The target is replication factor A protein 3 from Tubulinosematidae, possibly one domain of it; its relatives form part of the complex that coats single-stranded DNA.

Target sequence: MFITKKDILSNKGNKVKVIGKLVRIDDPYVVLKSFNEDEILVRYTEIHKYTDKVVVVTGIVHDDFSIFEEIVDTLDNDFCIETFGKVLKLREQCSEVFNN

The binder is a minibinder of 77 residues.

Starting binder sequence: NNKSKKVEIIKEVAAELIAILAKLVAKGAKDKKFLDILLDIVNDIMSDVKKMNISDKDRKDLLDYLEEIKSLIKEIQ

Predicted complex (target, then binder):
């Protein structure tokens, strides 16, 4: 399931997907910049996969709110993460309707 | 394959949109505002798919799928 930084707290122990671009390496983590300038910590396994391109990271959310990498997919920069962000924002708005 | 991963991600996004639509219907929260936003997002995704470096077959399949989602939204309105 694709999540935003806001959703990380409610997904501890779950497998999630995040999208972003590498902004720095804070070993043993990489820091990804997602839409809305959110920064997401990923405990990497394959550092060479983190380039200047958009990445999708699949992994487990841990207690320190980092994502432990299981799969990294690199996408061409023709992939528009802004549209992806609109989907997640709509999901958040609809969650407010469902979650009293 | 980079092209295949883009297609897979778009399919997952489309599945998220269907799940949102289903929840809106189930809760009776079919506010026209949310349906209009959902339709705008589907149109944005279709525009992105038209520009992506993917195979012509995958592009057609994705656009056909997204058109089905648009039809579902319009039926609910």
């Amino acid at each position: 399931m694709f999540i935003t930084k806001k959703d990380i707290l409610s997904n501890k122990g779950n497998k999630v997907k995040v999208i972003g671009k590498l902004v720095r390496i804070d070993d043993p983590y990489v820091v990804l910049k997602s839409f809305n300038e959110d920064e997401i910590l990923v405990r990497y396994t394959e550092i060479h996969k983190y380039t200047d391109k958009v990445v999708v990271v699949t992994g487990i959310v841990h207690d320190d709110f980092s994502i432990f990498e299981e799969i990294v997919d690199t996408l061409d920069n023709d992939f528009c993460i802004e549209t992806f962000g609109k989907v997640l924002k709509l999901r958040e708005q609809c969650s407010e309707v469902f979650n009293n | 394959n980079n092209k295949s991963k883009k297609v897979e991600i778009i399919k997952e996004v489309a599945a998220e949109l269907i799940a949102i639509l289903a929840k809106l219907v189930a809760k009776g929260a079919k506010d026209k505002k949310f349906l209009d936003i959902l339709l705008d997002i589907v149109n944005d995704i279709m525009s992105d798919v038209k520009k992506m470096n993917i195979s012509d077959k995958d592009r057609k399949d994705l656009l056909d799928y997204l058109e089905e989602i648009k039809s579902l939204i319009k039926e609910i309105q």

Every structure and every binding effect described here is computed; nothing has been measured.

How does the starting design sit? Helix 1 of the binder lies along the target with a charged end and a greasy middle. Near its start, the binder's K5 and K6 form salt bridges with the target's D73, D76 and D78. Further along, binder residues I9, V13, L17, I20 and L24 pack on a hydrophobic stretch of the target that includes F79, F84, V87, L90 and F98. Helix 2 adds F34, I37, L38 and I41 around the target's L90, while its D44 pairs with the target's K86 and its D48 hydrogen-bonds to T83. In the loop after it, the backbone of N53 hydrogen-bonds to the target's D78.

Each mutant below starts from the best design so far, and its edits are kept only if it is predicted to bind better.

## Mutant 1: I9R

Q: Is I9R, in helix 1, expected to increase the affinity of the binder for the target?

A: No; a large decrease is expected, so the starting design remains the best design so far. I9 packs on the target's F2, V56 and F79. The model gives no dependable position for R9, so its new contacts can't be read. A likely reason is that a charged side chain suits this hydrophobic patch poorly.

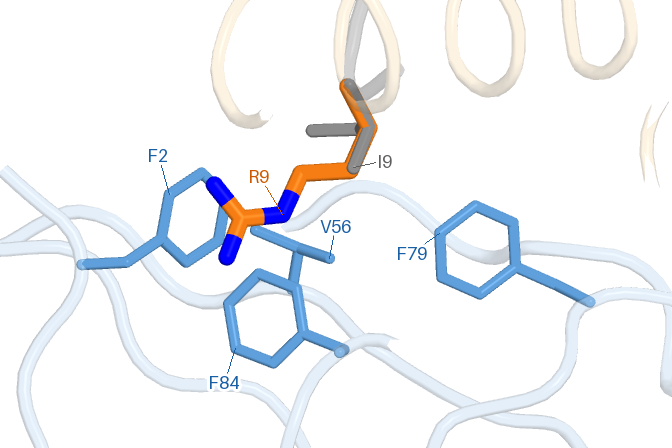
I9R in close-up, with the old side chain in gray, the new one in orange and the target's F2, V56, F79 and F84 in blue. Here and below, any dashes link polar atoms that lie close in one sampled model; the discussion ignores those that don't recur across predictions.

## Mutant 2: I41L and D48R

Q: True or false: relative to the best design so far, I41L and D48R, both in helix 2, would together favor binding to the target?

A: False; the pair is predicted to disfavor binding strongly, and neither edit is kept. I41 packs on the target's K86, V87 and L90, and D48 hydrogen-bonds to T83. Neither new side chain is placed with confidence. D48R reverses a charge and is the more drastic change, which may matter, but the two edits are not separated here.

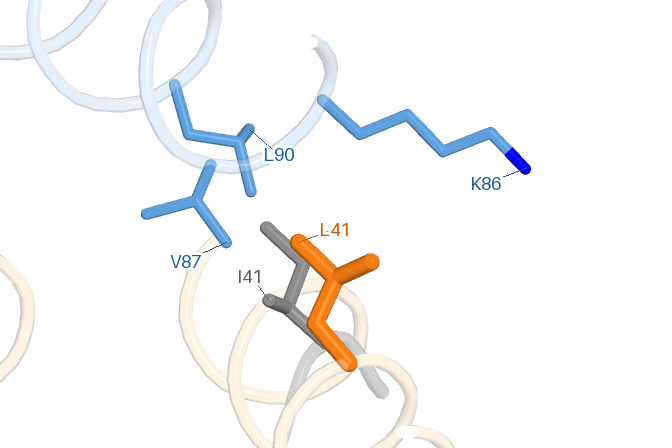
I41L in close-up, with the target's K86, V87 and L90.

## Mutant 3: E16I

Q: I would like to ask, if you don't mind, whether E16I, in helix 1, is bad news for the binding of the binder.

A: No, it's good news: binding is predicted to improve, and I16 is carried forward. E16 makes a salt bridge with the target's R91. I16 gives that up and packs on V87 and R91 instead. The inference is that hydrophobic contact with V87 is worth more here than the lost charge pair.

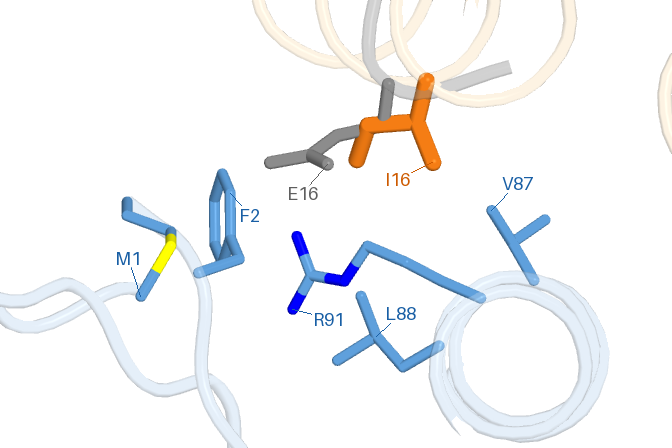
E16I in close-up, with the target's M1, F2, V87, L88 and R91.

## Mutant 4: K6M

Q: Is the K6M mutant, edited near the start of helix 1, worse at binding than the best design so far?

A: Yes, much worse, by prediction, so K6 stays. K6 forms salt bridges with the target's D76 and D78. M6 packs on L75, D76 and F79, but it carries no charge. Losing the positive partner for two acids probably costs more than the added packing returns.

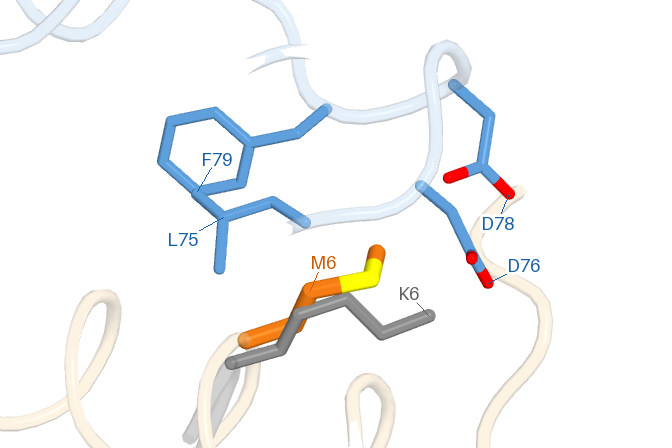
K6M in close-up, with the target's L75, D76, D78 and F79.

## Mutant 5: I18K and K23G

Q: Are I18K and K23G, both in helix 1, expected to increase the affinity of the binder for the target?

A: No; a large decrease is expected, and both edits are dropped. K23 packs on the target's F98, whereas I18 has no steady contact with the target at all. Neither replacement has a reliable predicted position. Perhaps I18 serves the binder's own packing, where a charge would be unwelcome, but this pair alone can't show which edit does the harm.

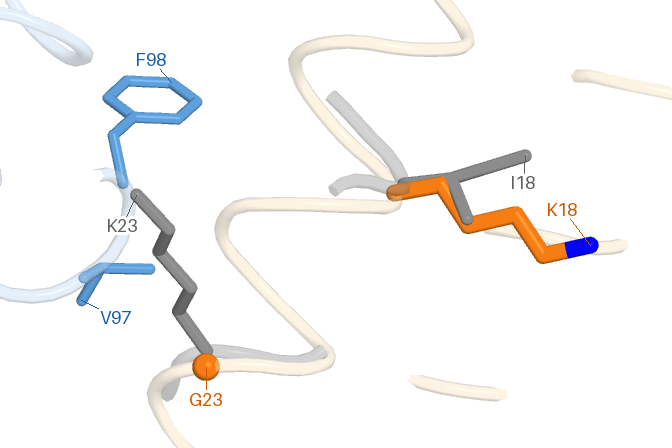
K23G and I18K in close-up, with the target's V97 and F98.

## Mutant 6: K6A

Q: True or false: relative to the best design so far, K6A would favor binding to the target?

A: False; it is predicted to disfavor binding by a wide margin, and K6 is retained. The lysine's salt bridges with the target's D76 and D78 can't be made by alanine, which is short and uncharged. The pose around A6 is uncertain, but the missing charge is a plausible reason, as it is for K6M.

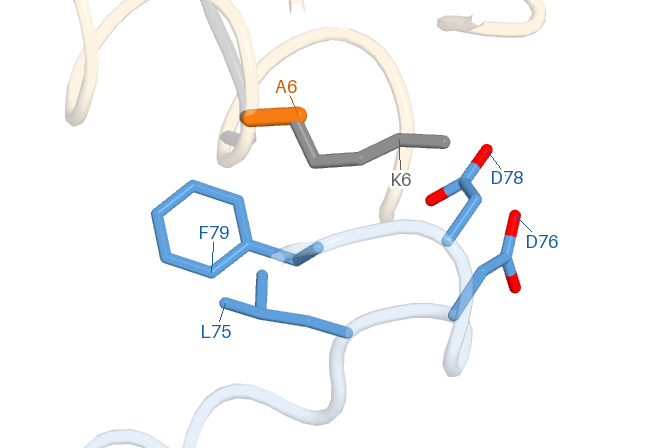
K6A in close-up, with the target's L75, D76, D78 and F79.

## Mutant 7: K5G and E12R

Q: I would like to ask, if you don't mind, whether K5G and E12R, both in helix 1, are bad news for the binding of the binder.

A: Yes, they're bad news: a large loss is predicted, and the best design so far is unchanged. K5 packs on the target's D73 and L75 and forms a salt bridge with D73. E12 packs on F2 and forms a salt bridge with K17. Neither new residue settles into a trustworthy pose. Together the edits remove one matched charge and set arginine where glutamate faced a lysine, a likely but shared cause.

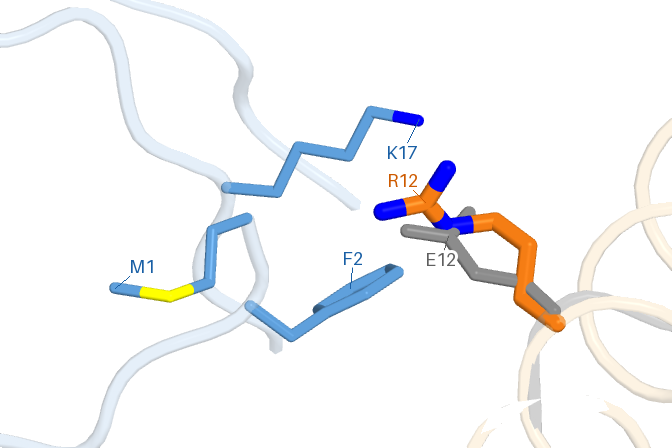
E12R in close-up, with the target's M1, F2 and K17.

## Mutant 8: K23N and D44E

Q: Is the mutant with K23N in helix 1 and D44E in helix 2 worse at binding than the best design so far?

A: Yes, far worse, according to the prediction, and both edits are set aside. Yet N23 still packs on the target's F98, as K23 does, and E44 keeps the salt bridge that D44 makes with K86. Elsewhere, the binder's I41 loses its packing on V87. These contacts don't account for so large a drop.

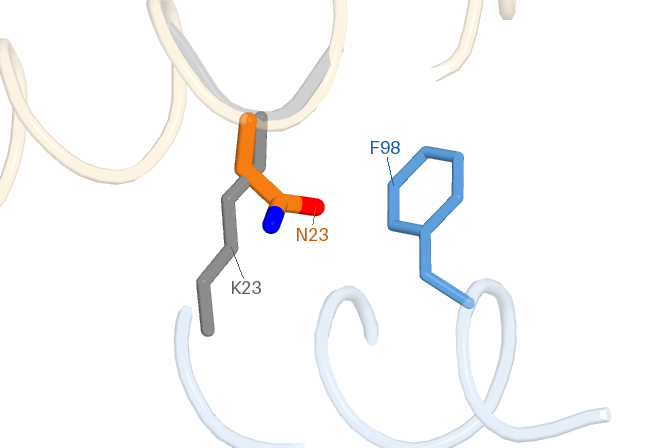
K23N in close-up, with the target's F98.

## Mutant 9: K6Y and F34Y

Q: Are K6Y, in helix 1, and F34Y, in helix 2, expected to increase the affinity of the binder for the target?

A: No; a large decrease is expected, and neither is adopted. K6 holds salt bridges with the target's D76 and D78, and F34 packs on L90, Q93, C94 and V97. Both tyrosines are placed without confidence. K6Y again removes the positive charge, a probable contributor, while the effect of F34Y alone stays unknown.

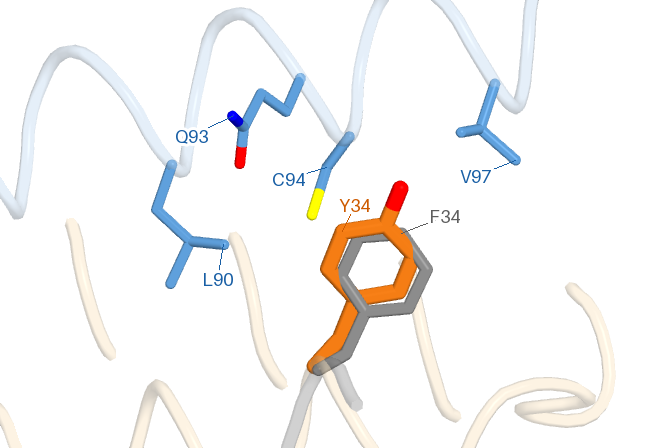
F34Y in close-up, with the target's L90, Q93, C94 and V97.

## Mutant 10: I9V

Q: True or false: relative to the best design so far, I9V would favor binding to the target?

A: True, by prediction, and V9 joins I16 in the best design so far. I9 packs on the target's F2, V56, L75 and F79; the smaller V9 keeps only L75 and F79. Fewer contacts don't explain a gain. What can be said is that valine, unlike arginine at this position, remains hydrophobic.

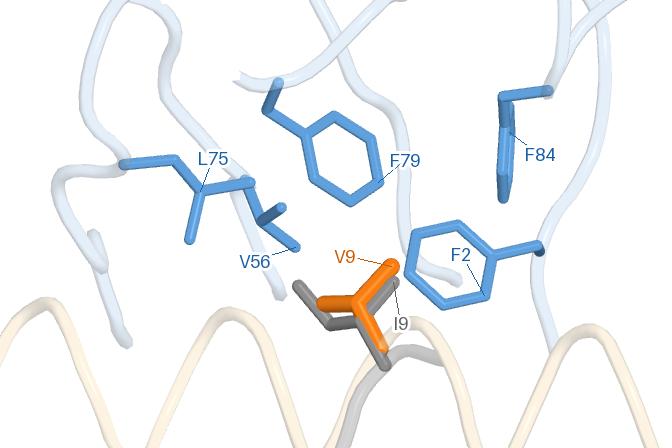
I9V in close-up, with the target's F2, V56, L75, F79 and F84.

## Mutant 11: L24M and I45R

Q: I would like to ask, if you don't mind, whether L24M, in helix 1, and I45R, in helix 2, are bad news for the binding of the binder.

A: Yes, they're bad news, with a large predicted loss, so L24 and I45 remain. L24 packs on the target's F98, while I45 only just reaches T83 and V87. Neither new side chain has a dependable position. I45R brings a charge close to V87 and may be the more disruptive edit, but the pair leaves that open.

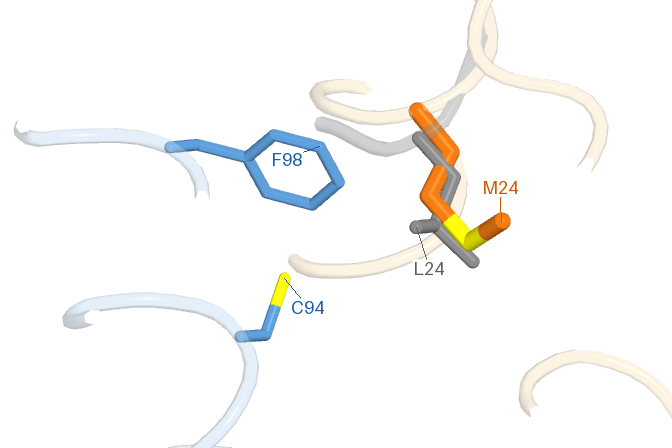
L24M in close-up, with the target's C94 and F98.

## Mutant 12: D44S

Q: Is the D44S mutant, edited in helix 2, worse at binding than the best design so far?

A: Yes, it is predicted to be worse, and D44 is kept. D44 forms a salt bridge with the target's K86. S44 has no charge to offer and makes only slight contact with T83. Losing that charge pair is the likely reason.

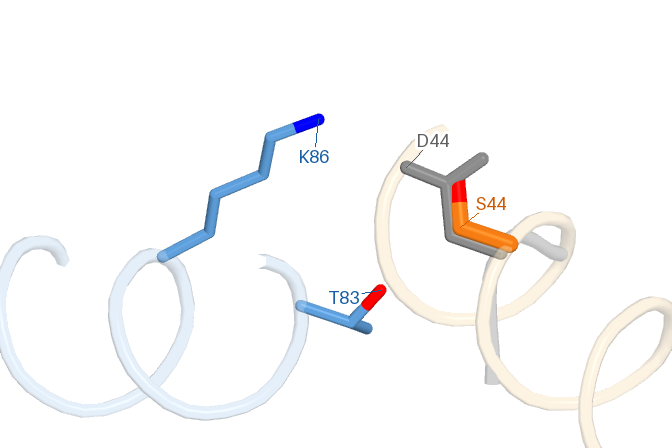
D44S in close-up, with the target's T83 and K86.

## Mutant 13: K6M, now alongside I16 and V9

Q: Is K6M expected to increase the affinity of the binder for the target in this newer background?

A: No; a decrease is expected, and K6 stays once more. M6 packs on the target's L75, D76 and F79 but loses the salt bridges with D76 and D78. The binder's N2 gains a hydrogen bond to T74, while I10 loses its packing on F79. As before, the missing positive charge probably outweighs the packing.

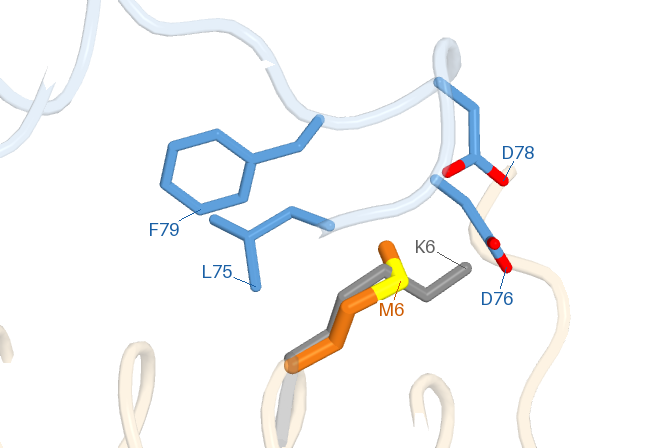
K6M in the newer background, with the target's L75, D76, D78 and F79.

## Mutant 14: V9Q

Q: True or false: relative to the best design so far, V9Q would favor binding to the target?

A: False; it is predicted to disfavor binding strongly, and V9 holds its place. V9 packs on the target's L75 and F79, and Q9 has no position the model is sure of. Glutamine is uncharged but polar, so polarity alone may be enough to spoil this greasy spot.

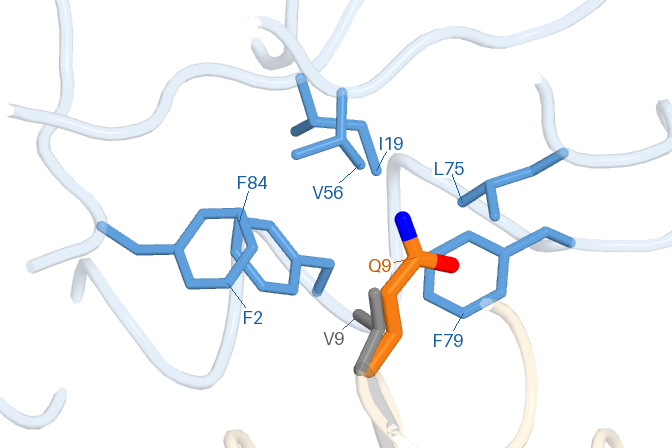
V9Q in close-up, with the target's F2, I19, V56, L75, F79 and F84.

## Mutant 15: V13M and I41V

Q: I would like to ask, if you don't mind, whether V13M, in helix 1, and I41V, in helix 2, are bad news for the binding of the binder.

A: No, they're good news: better binding is predicted, and both edits are carried forward. V13 packs on the target's F84 and V87; the longer M13 keeps those and adds F79 and T83. V41 keeps I41's packing on K86 and L90. The extra reach of methionine plausibly helps, though the two edits share the credit.

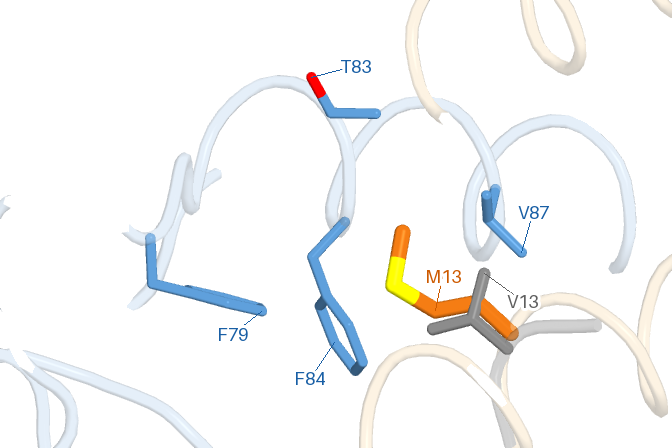
V13M in close-up, with the target's F79, T83, F84 and V87.

## Mutant 16: K5P and K23G

Q: Is the mutant with K5P and K23G, both in helix 1, worse at binding than the best design so far?

A: No, they're predicted to be comparable, so the best design so far stands. K5 packs on the target's V56, D73 and L75 and forms a salt bridge with D73; P5 keeps only packing on D73. K23 packs on C94, while G23 makes little contact with V97 and F98. The contacts lost would suggest a penalty, and they don't explain its absence.

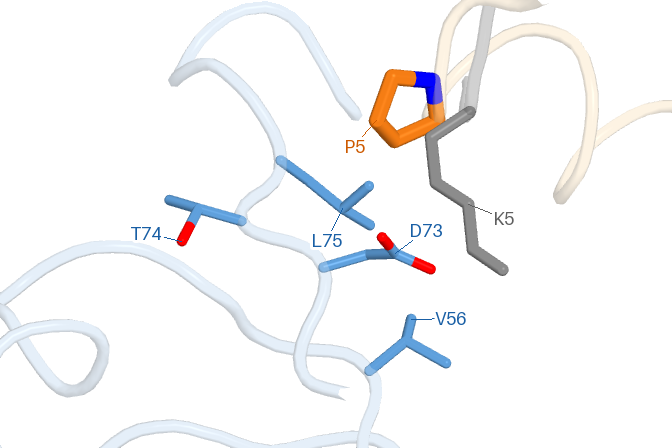
K5P in close-up, with the target's V56, D73, T74 and L75.

## The best design overall

The best design overall carries I9V, V13M, E16I and I41V, and it is predicted to bind far better than the starting design.

Final binder sequence: NNKSKKVEVIKEMAAILIAILAKLVAKGAKDKKFLDILLDVVNDIMSDVKKMNISDKDRKDLLDYLEEIKSLIKEIQ

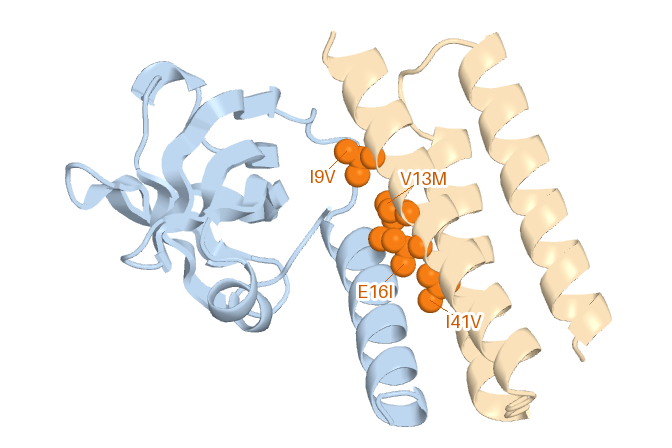
The whole final complex, with the target in pale blue, the binder in pale orange and the side chains that differ from the start as orange spheres.

## What this target wants from a binder

Q: Which positions carry the interface, and what does each need?

A: The predictions favor a positive charge at binder position 6, facing the target's D76 and D78: methionine, alanine and, in a paired mutant, tyrosine all fare worse. Position 9, by L75 and F79, favors a modest hydrophobic side chain; valine does better than isoleucine, and arginine and glutamine do badly. Position 16 favors isoleucine against V87 and R91 over a salt bridge with R91.

At position 13, methionine looks promising across F79, T83, F84 and V87, but it arrives together with valine at 41, so neither has sole credit. At position 44, aspartate facing K86 is favored over serine; glutamate keeps the salt bridge but was tried only in a pair that did poorly.

Q: And what is best avoided?

A: Avoid placing polar or charged side chains against the F79 patch, and avoid stripping the lysine from position 6. Be wary of I18K: K23G appears with it in a strongly disfavored mutant, yet is tolerated beside K5P in a later background. The roles of positions 5, 12, 24, 34, 45 and 48 are less settled, since their edits were tried only in pairs. All of this is what the predictions favor, and whether any of these designs really binds remains unknown.